Binder design against a PIN domain-containing protein

The target, a PIN domain-containing protein from Emticicia: MKTYIVDANVLMSILISGKAVYRNLLKEYVFLSSDFAFIEIDKYQKVILQKAKLDNDSFKHFSYFVFSNVHFLPNYVIDENVKQKAIALVSDVDIKDVAYVALSMQLDITLLTRDQVLHDGLRKKGFRSIQMFDDFLRNA

The starting nanobody, numbered sequentially like the target: QVQLVESGGGLVQVGGSLRLSCVVSGSTFLPILFGWYRQAPGKRREMVADINVNDRRKYAGSVKGRFTISRDNAKKTSYLQMNNVKPEDTGVYYCRLVSAPYYWGQGTQVTVSS

Structure prediction before any mutation:
Amino acid sequence: MKTYIVDANVLMSILISGKAVYRNLLKEYVFLSSDFAFIEIDKYQKVILQKAKLDNDSFKHFSYFVFSNVHFLPNYVIDENVKQKAIALVSDVDIKDVAYVALSMQLDITLLTRDQVLHDGLRKKGFRSIQMFDDFLRNA
Amino acid sequence: QVQLVESGGGLVQVGGSLRLSCVVSGSTFLPILFGWYRQAPGKRREMVADINVNDRRKYAGSVKGRFTISRDNAKKTSYLQMNNVKPEDTGVYYCRLVSAPYYWGQGTQVTVSS
């Protein structure tokens, strides 16, 4: 199975939409993320609930499914020199995404994002392990 | 429980070759990356090579062209082939497995002599 890294924004988009296709996608591919994603998702919990397309009970079951099928890795799996490289790379583009970029660098696994500015900025700097989530979905 | 056991270390002459093995025993969920690191006396542990779940390989600049990382999924083993060794390759070599959860091995000594 192919393996990808997803940021919190991709995860929140999946949770809000609640589409059945994501159940198949989460079983067909291996998705990793940073444990930093928990902090981000928790921060926007009320917004996610307000925007969720599923009713409350269905959303709870779907959320459990999503969080049970994404592998969240602790920050300490990333070497310090890799973290410093990621900081240098993203600091003038979008610093809030450093955890996901660092993880992508450490593992050499493609980061899926919805942030066009991050994607384009990093690719201009030669970082090619990043892909727009919408492009991934069209080709999945 | 999961254990990582490195083997194949020892004394090797400058310009010689050595092959390290890292065997995973026990059950693992989702082996994402095998990594080899080394630590020389008085220095911090540094990455030497890694191989991810997609068989993509990375090498430290100091070993590129001389060392080759590989893995055998059936044997749950990673190998580090060290060719044309130099004195600066001396150190304790550690295997790392990034999985859920992640693991380090205990290390194997490599000494390069004239």
């Amino acid at each position: 199975m192919k393996t990808y890294i997803v940021d919190a924004n991709v995860l929140m988009s999946i949770l809000i939409s609640g589409k059945a296709v994501y159940r198949n996608l989460l079983k067909e591919y291996v998705f990793l993320s940073s444990d930093f994603a928990f902090i981000e998702i928790d921060k926007y919990q009320k917004v996610i609930l307000q925007k969720a397309k599923l009713d409350n009970d269905s959303f709870k079951h779907f959320s459990y499914f999503v969080f049970s099928n994404v592998h969240f890795l602790p920050n300490y799996v990333i070497d310090e020199n890799v973290k410093q490289k990621a900081i240098a790379l993203v600091s003038d583009v979008d610093i809030k995404d450093v955890a996901y970029v660092a993880l992508s660098m450490q593992l050499d696994i493609t980061l899926l994002t919805r942030d066009q500015v991050l994607h384009d900025g990093l690719r201009k700097k030669g970082f090619r392990s990043i892909q727009m989530f919408d492009d991934f979905l069209r080709n999945a | 429980q999961v254990q990582l056991v490195e083997s194949g270390g020892g004394l090797v002459q400058v310009g010689g070759s050595l092959r390290l093995s890292c065997v995973v025993s026990g059950s693992t969920f989702l082996p994402i990356l095998f990594g080899w690191y080394r630590q020389a006396p008085g220095k911090r542990r540094e990455m030497v090579a890694d191989i991810n779940v997609n068989d993509r390989r990375k090498y430290a600049g100091s070993v590129k062209g001389r060392f080759t990382i590989s893995r055998d999924n059936a044997k749950k083993t990673s190998y580090l082939q060290m060719n044309n060794v130099k004195p600066e390759d001396t150190g304790v070599y550690y295997c790392r497995l990034v999985s859920a959860p992640y693991y380090w091995g205990q290390g194997t000594q490599v000494t390069v002599s004239s």

All structures and binding outcomes here are computed predictions, not laboratory measurements.

1. The starting nanobody is the first parent sequence. Its V53 in CDR2 rests on target T3, and in CDR3, A100 has no steady partner while Y102 lies against target Y76 and V77. Do the swaps V53I, A100G and Y102D tend to improve or spoil predicted binding? They improve it greatly and are carried forward. I53 and D102 keep the old partners, G100 grazes target L73, P74 and V77, and binder N54 gains a hydrogen bond to the backbone of target T3. A smaller, more flexible CDR3 may let the binder settle closer, though no single swap can be credited.

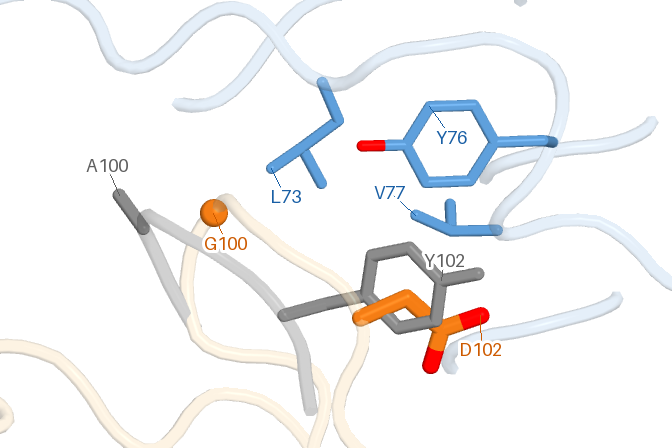
Y102D and A100G near target L73, Y76 and V77, with old side chains gray, new ones orange and target residues blue. Each close-up shows one of several predicted models, with close polar atoms joined by dashes; only those that persist from model to model count as bonds in the text.

2. In CDR1, binder I32 nestles against target L32, L73 and L107, while CDR2's N52 hydrogen-bonds to the backbone of target L107 and D108. Should I32L with N52K be considered a gain-of-binding variant? No, predicted binding drops sharply, and the parent sequence stays. No reliable bound arrangement emerges. Lysine is probably too long to reproduce asparagine's backbone bonds, and leucine's different branching may also fit the hydrophobic patch less well.

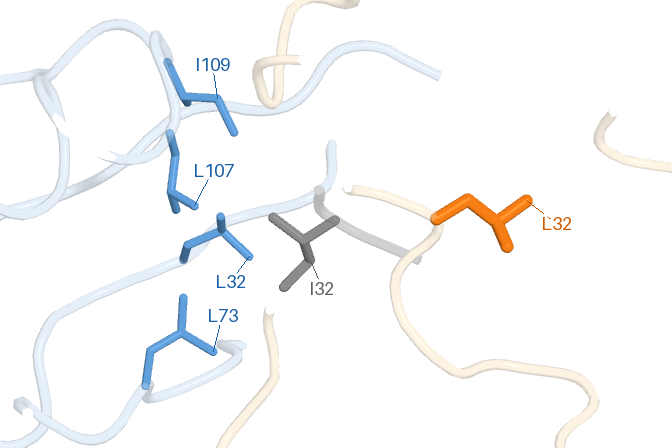
I32L overlaid on the earlier pose, beside target L32, L73, L107 and I109.

3. Binder N54 bonds to the backbone of target T3, and K58 to that of target M105 and Q106 while touching D108. CDR3's R96 bonds to target V77's backbone and forms a salt bridge with D79. What is the expected outcome of N54F, K58L and R96N relative to the parent sequence? Binding is likely much impaired, so the swaps are dropped. The model cannot place this variant with confidence. Phenylalanine and leucine side chains cannot hydrogen-bond, and asparagine has no charge, so three polar anchors are plausibly lost together.

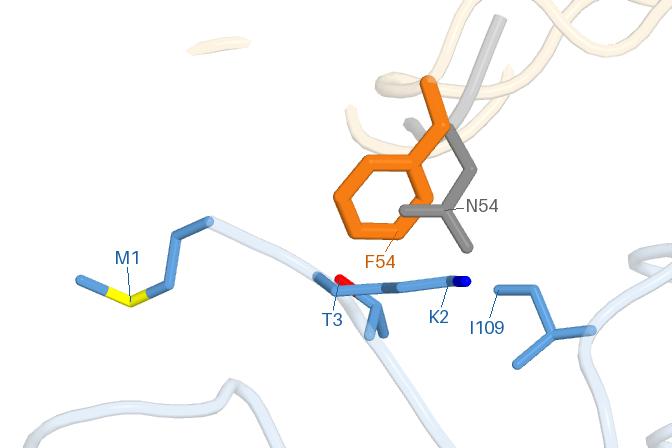
N54F overlaid on the earlier pose, near target M1, K2, T3 and I109.

4. Binder F29 in CDR1 makes no lasting target contact, whereas K58 bonds to the backbone of target M105 and Q106 and leans on D108. Do F29S and K58R make this a weaker binder? Not weaker but predicted stronger, and this becomes the parent sequence. S29 remains free and R58 keeps lysine's partners, so the contacts do not explain the gain. Arginine's broader hydrogen-bonding group may suit the backbone carbonyls, or removing an unused aromatic side chain may help.

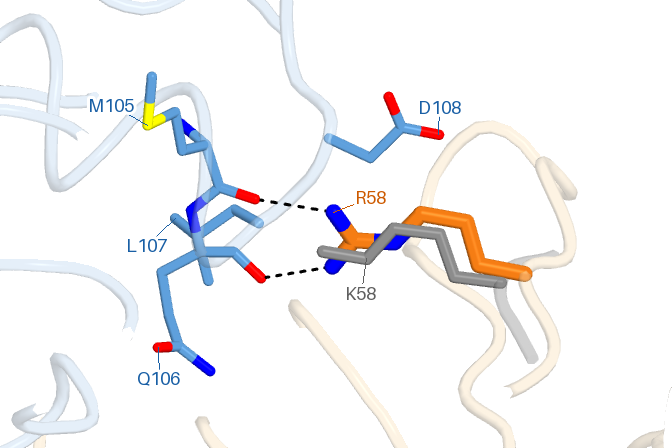
K58R beside target M105, Q106, L107 and D108.

5. CDR1's L33 sits against target L107, and binder N54 holds the backbone of target T3. Does a variant with L33T and N54L at least match the parent sequence? No, its predicted binding falls far short, and it is set aside. No dependable docking is found. Threonine offers less hydrophobic surface to target L107, and leucine resembles asparagine in size but lacks its hydrogen-bonding amide. Either change could be responsible.

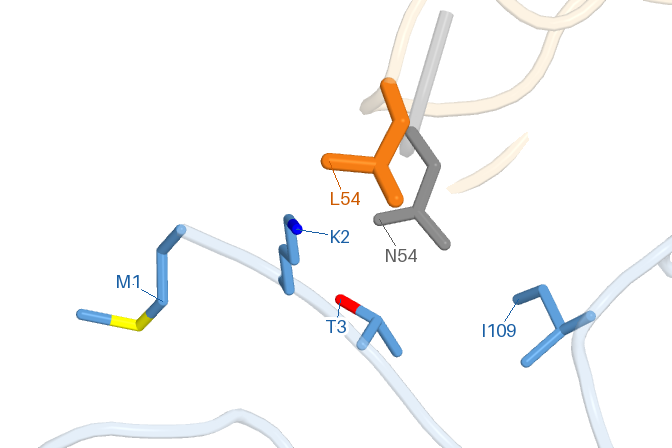
N54L overlaid on the earlier pose, near target M1, K2, T3 and I109.

6. Binder L33 touches target L107, N52 bonds to the backbone of target L107 and D108, and CDR3's V98 rests on target V77. Are L33N, N52T and V98P expected to help or harm binding? They harm it badly in the prediction, leaving the parent sequence in place. The complex has no trustworthy structure. Asparagine puts a polar group against a hydrophobic partner, threonine may not reach the target backbone, and proline could distort CDR3.

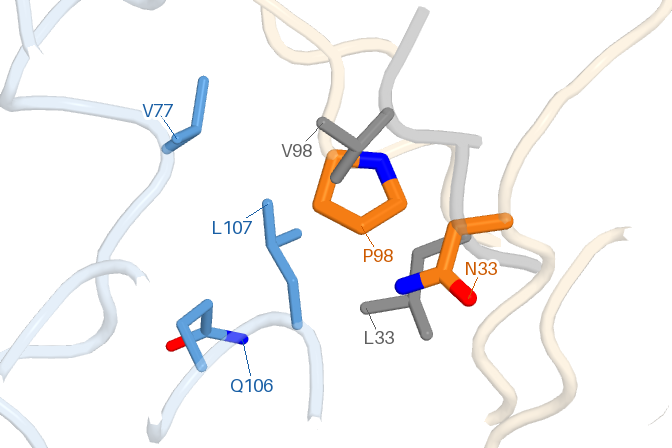
V98P and L33N overlaid on the earlier pose, by target V77, Q106 and L107.

7. Binder N54 hydrogen-bonds to target T3's backbone, and D102 lies on target Y76 and V77. Do N54V and D102E count as a gain in binding? No, they bring a large predicted loss and are not kept. The nanobody docks differently, with V54 on target P74 and E102 lacking a steady partner. Since glutamate preserves aspartate's charge, the lost amide at position 54 seems the likelier cause, though it is not tested alone.

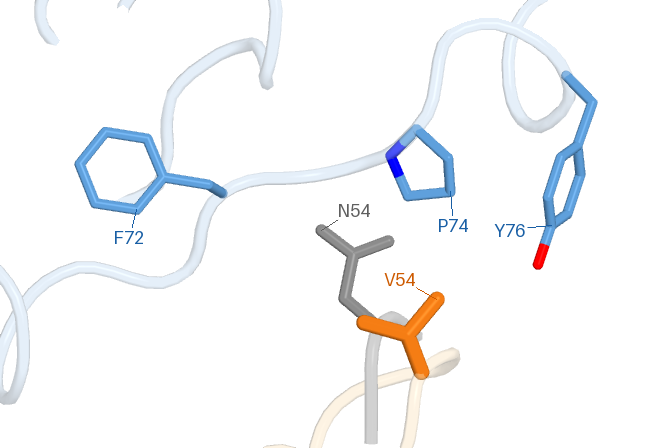
N54V near target F72, P74 and Y76, with the old binder superimposed on the new pose.

8. In CDR2, N52 bonds to the backbone of target L107 and D108, I53 touches target T3, and R58 bonds to the backbone of target M105 and Q106. How should N52V, I53N and R58K compare with the parent sequence? Binding is likely far poorer, so none is retained. The prediction yields no convincing pose. Lysine made the same contacts as arginine at position 58 before step 4, so suspicion falls mainly on losing the amide at 52 and the hydrophobic side chain at 53.

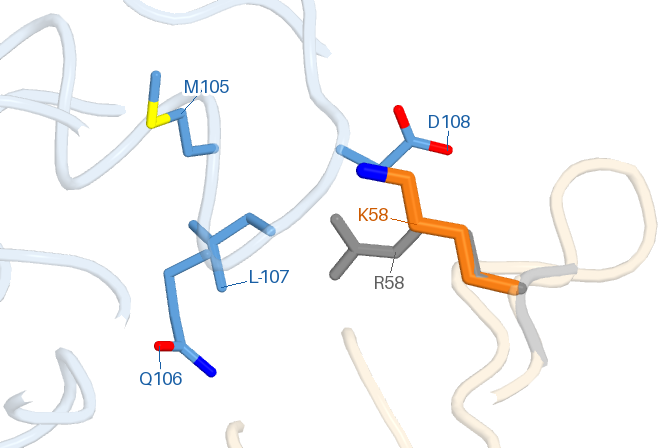
R58K overlaid on the earlier pose, beside target M105, Q106, L107 and D108.

9. Binder L33 and I53 rest on target L107 and T3 respectively, and G100 brushes target L73, P74 and V77. Do L33T, I53R and G100R weaken binding? Yes, this is predicted to be a much weaker binder, and the parent sequence stands. Its position on the target is unresolved. Two long, charged side chains may be hard to accommodate where isoleucine and glycine sat, and L33T, shared with step 5, may again thin the hydrophobic contact.

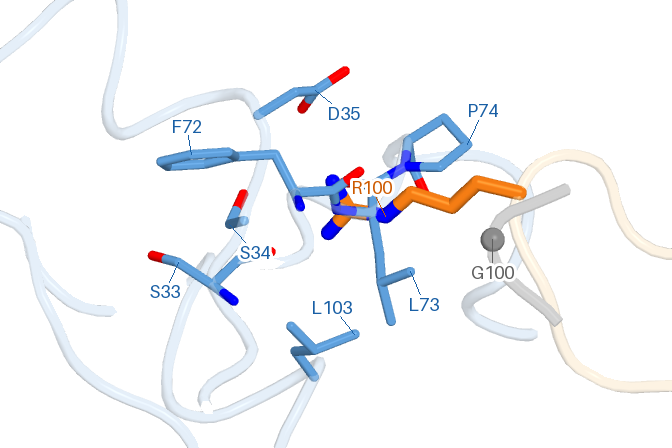
G100R overlaid on the earlier pose, near target residues including F72, L73 and P74.

10. Binder I53 meets target T3, CDR2's R56 forms a salt bridge with target D108, and G100 skims target L73, P74 and V77. Is the I53V, R56S and G100P variant at least as good as the parent sequence? No, it is computed to bind far less well and is discarded. V53 moves to target P74, S56 grazes target H71, P100 grazes target Q106 and L107, and framework Y37 stops resting on target D79. Valine reached target T3 in the starting design, so the missing salt bridge or a stiffened CDR3 more plausibly explains the shift.

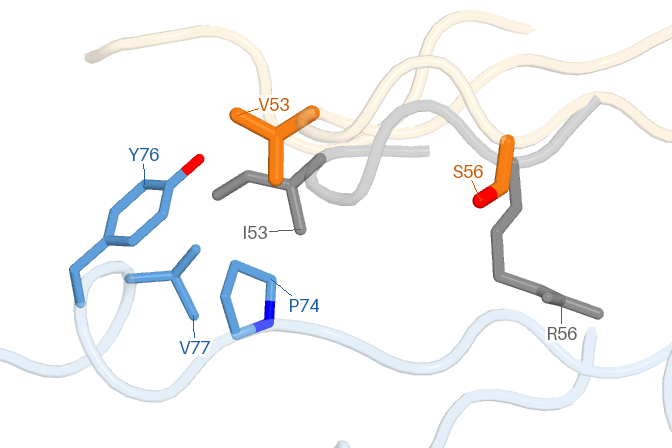
I53V and R56S near target P74, Y76 and V77, with the old binder superimposed on the new pose.

11. Binder L33 lies against target L107, and V98 against target V77. Do L33M and V98L tend to strengthen or spoil the interaction? They spoil predicted binding severely and go no further. The nanobody adopts another orientation, with M33 only just reaching target V30 and H71, and L98 on target I109. Both swaps preserve hydrophobic character, which suggests that shape matters at one or both positions.

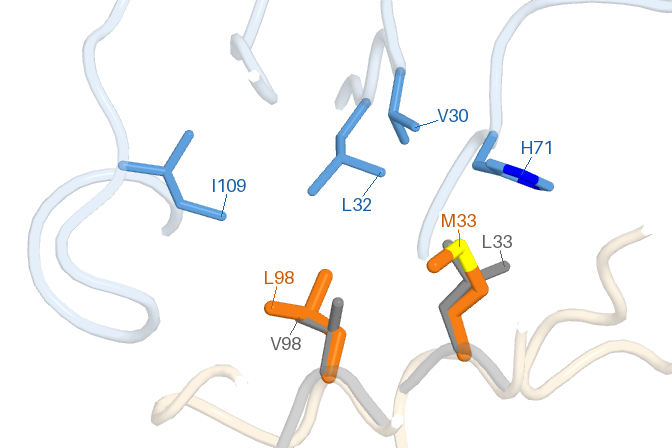
V98L and L33M near target V30, L32, H71 and I109, with the old binder superimposed on the new pose.

12. In CDR3, V98 contacts target V77, and P101 lightly touches target Y76 and V77. Should V98L with P101E be considered a gain-of-binding variant? No, the predicted effect is about neutral, and the parent sequence is unchanged. L98 rests on target L73 and V77, while E101 just brushes target Y76. Leucine therefore seems tolerable at 98, pointing to L33M as the trouble in step 11, unless P101E compensates here.

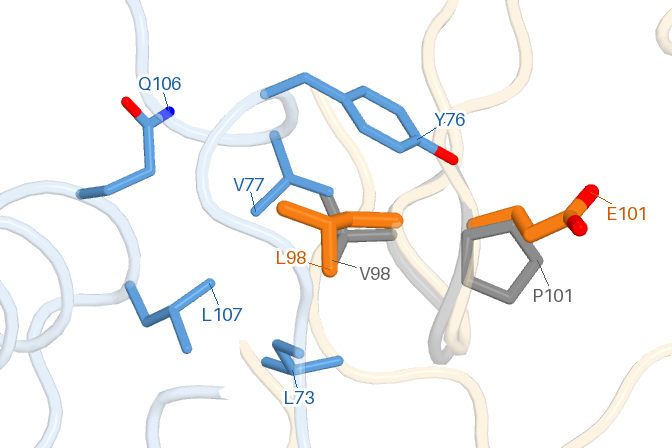
V98L and P101E beside target L73, Y76, V77, Q106 and L107.

13. Binder N52 bonds to the backbone of target L107 and D108, and D102 sits on target Y76 and V77. What outcome is expected from N52Y and D102M? Binding is likely much worse than the parent's, and both swaps are left behind. No credible binding mode appears. Position 102 has already accepted residues as different as tyrosine and aspartate, so a bulky ring replacing the short amide at 52 is the stronger suspect.

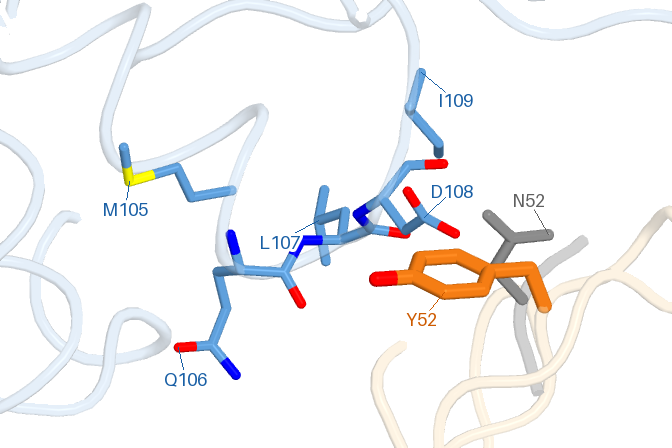
N52Y overlaid on the earlier pose, beside target M105 through I109.

14. Binder R56 and R96 form salt bridges with target D108 and D79 respectively, and R96 also bonds to target V77's backbone. Do R56Y and R96N make a weaker binder? Yes, a far weaker one by prediction, so the parent sequence remains. The binder relocates, with Y56 lying on target S68 and bonding to its backbone, and N96 finding no steady partner. Removing both positive charges probably releases the pairings that orient the nanobody.

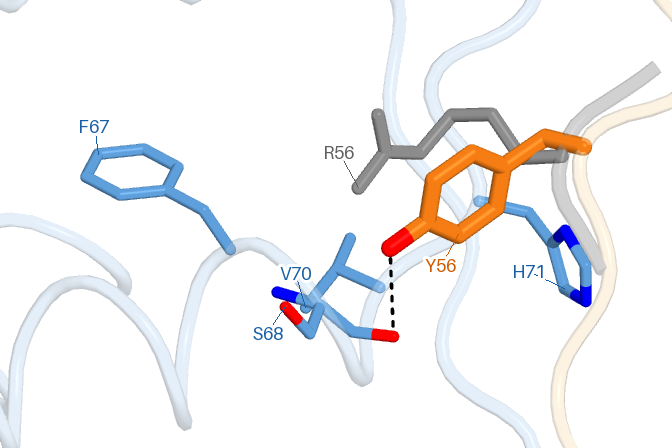
R56Y near target F67, S68, V70 and H71, with the old binder superimposed on the new pose.

15. In CDR3, V98 rests on target V77, P101 grazes target Y76 and V77, and D102 lies against both. Can V98I, P101G and D102I at least equal the parent sequence? Yes, they surpass it in predicted binding and are carried forward. I98 spans target V77, Q106 and L107, G101 keeps the light contacts, and I102 rests on target Y76. Binder Y37 loses its hold on target D79, and R96 loses its backbone bond but keeps its salt bridge. Broader hydrophobic packing, perhaps eased by glycine's flexibility, may outweigh those losses.

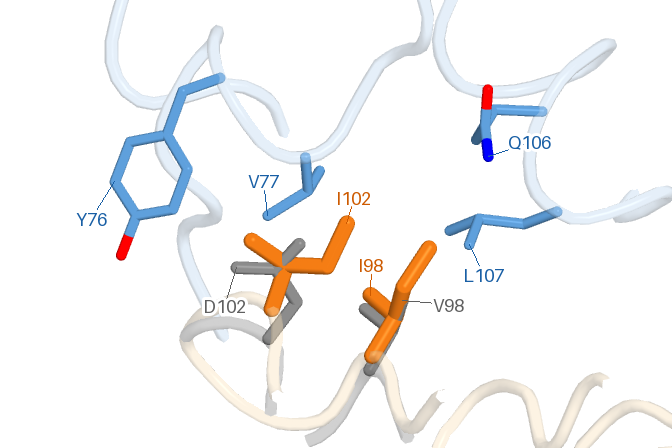
V98I and D102I beside target Y76, V77, Q106 and L107.

16. Binder I32 fits against target L32, L73 and L107, and I53 against target T3. Are I32Y and I53F likely to improve or spoil binding? They are predicted to spoil it markedly and are not adopted. Y32 keeps those partners and adds target H71, but binder L30 loses H71, and F53 only skims target M1 and T3. The rings may be too bulky, displacing a neighbor and loosening CDR2's fit.

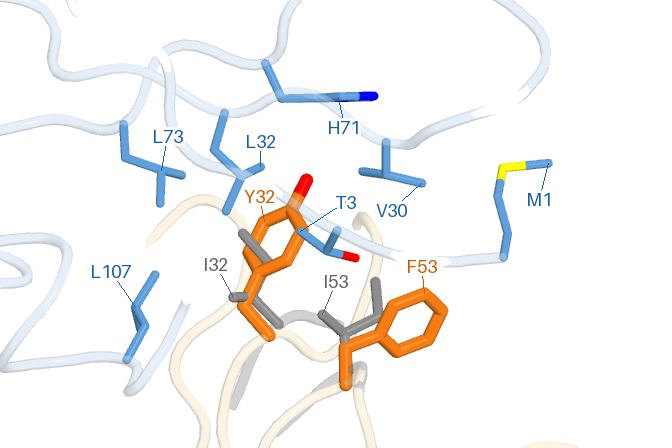
I32Y and I53F near target M1, T3, V30, L32, H71, L73 and L107.

The best design overall comes from step 15 and is predicted to bind far better than the start, with a confidently modelled interface. It carries F29S, V53I, K58R, V98I, A100G, P101G and Y102I.

Its sequence is: QVQLVESGGGLVQVGGSLRLSCVVSGSTSLPILFGWYRQAPGKRREMVADININDRRRYAGSVKGRFTISRDNAKKTSYLQMNNVKPEDTGVYYCRLISGGIYWGQGTQVTVSS

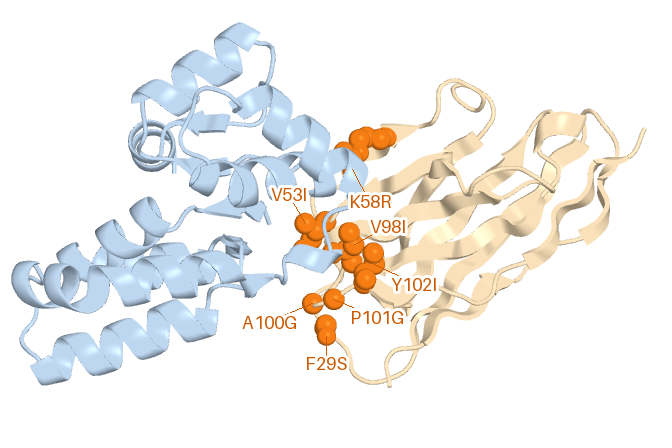
The whole final complex, with the target pale blue, the binder pale orange and side chains that differ from the start as orange spheres.

What does this target want from a binder? The predictions favor aliphatic side chains on its hydrophobic surface: binder I32 on target L32, L73 and L107, binder L33 on target L107, and binder I98 across target V77, Q106 and L107. Binder L30, I53 and I102 add contacts with target H71, T3 and Y76 respectively.

Around that surface, the predictions favor asparagines at binder positions 52 and 54, bonding to the target backbone at L107 and D108 and at T3. They also favor arginines at 56 and 96 for salt bridges with target D108 and D79, and at 58 for the backbone of target M105 and Q106.

Binder positions 101 and 102 appear more forgiving, and glycine suits 100. The predictions argue against replacing the two asparagines or L33, neutralizing the arginines, or putting aromatic rings at 32 and 53. Since every step combines swaps, these preferences for individual positions remain inferences.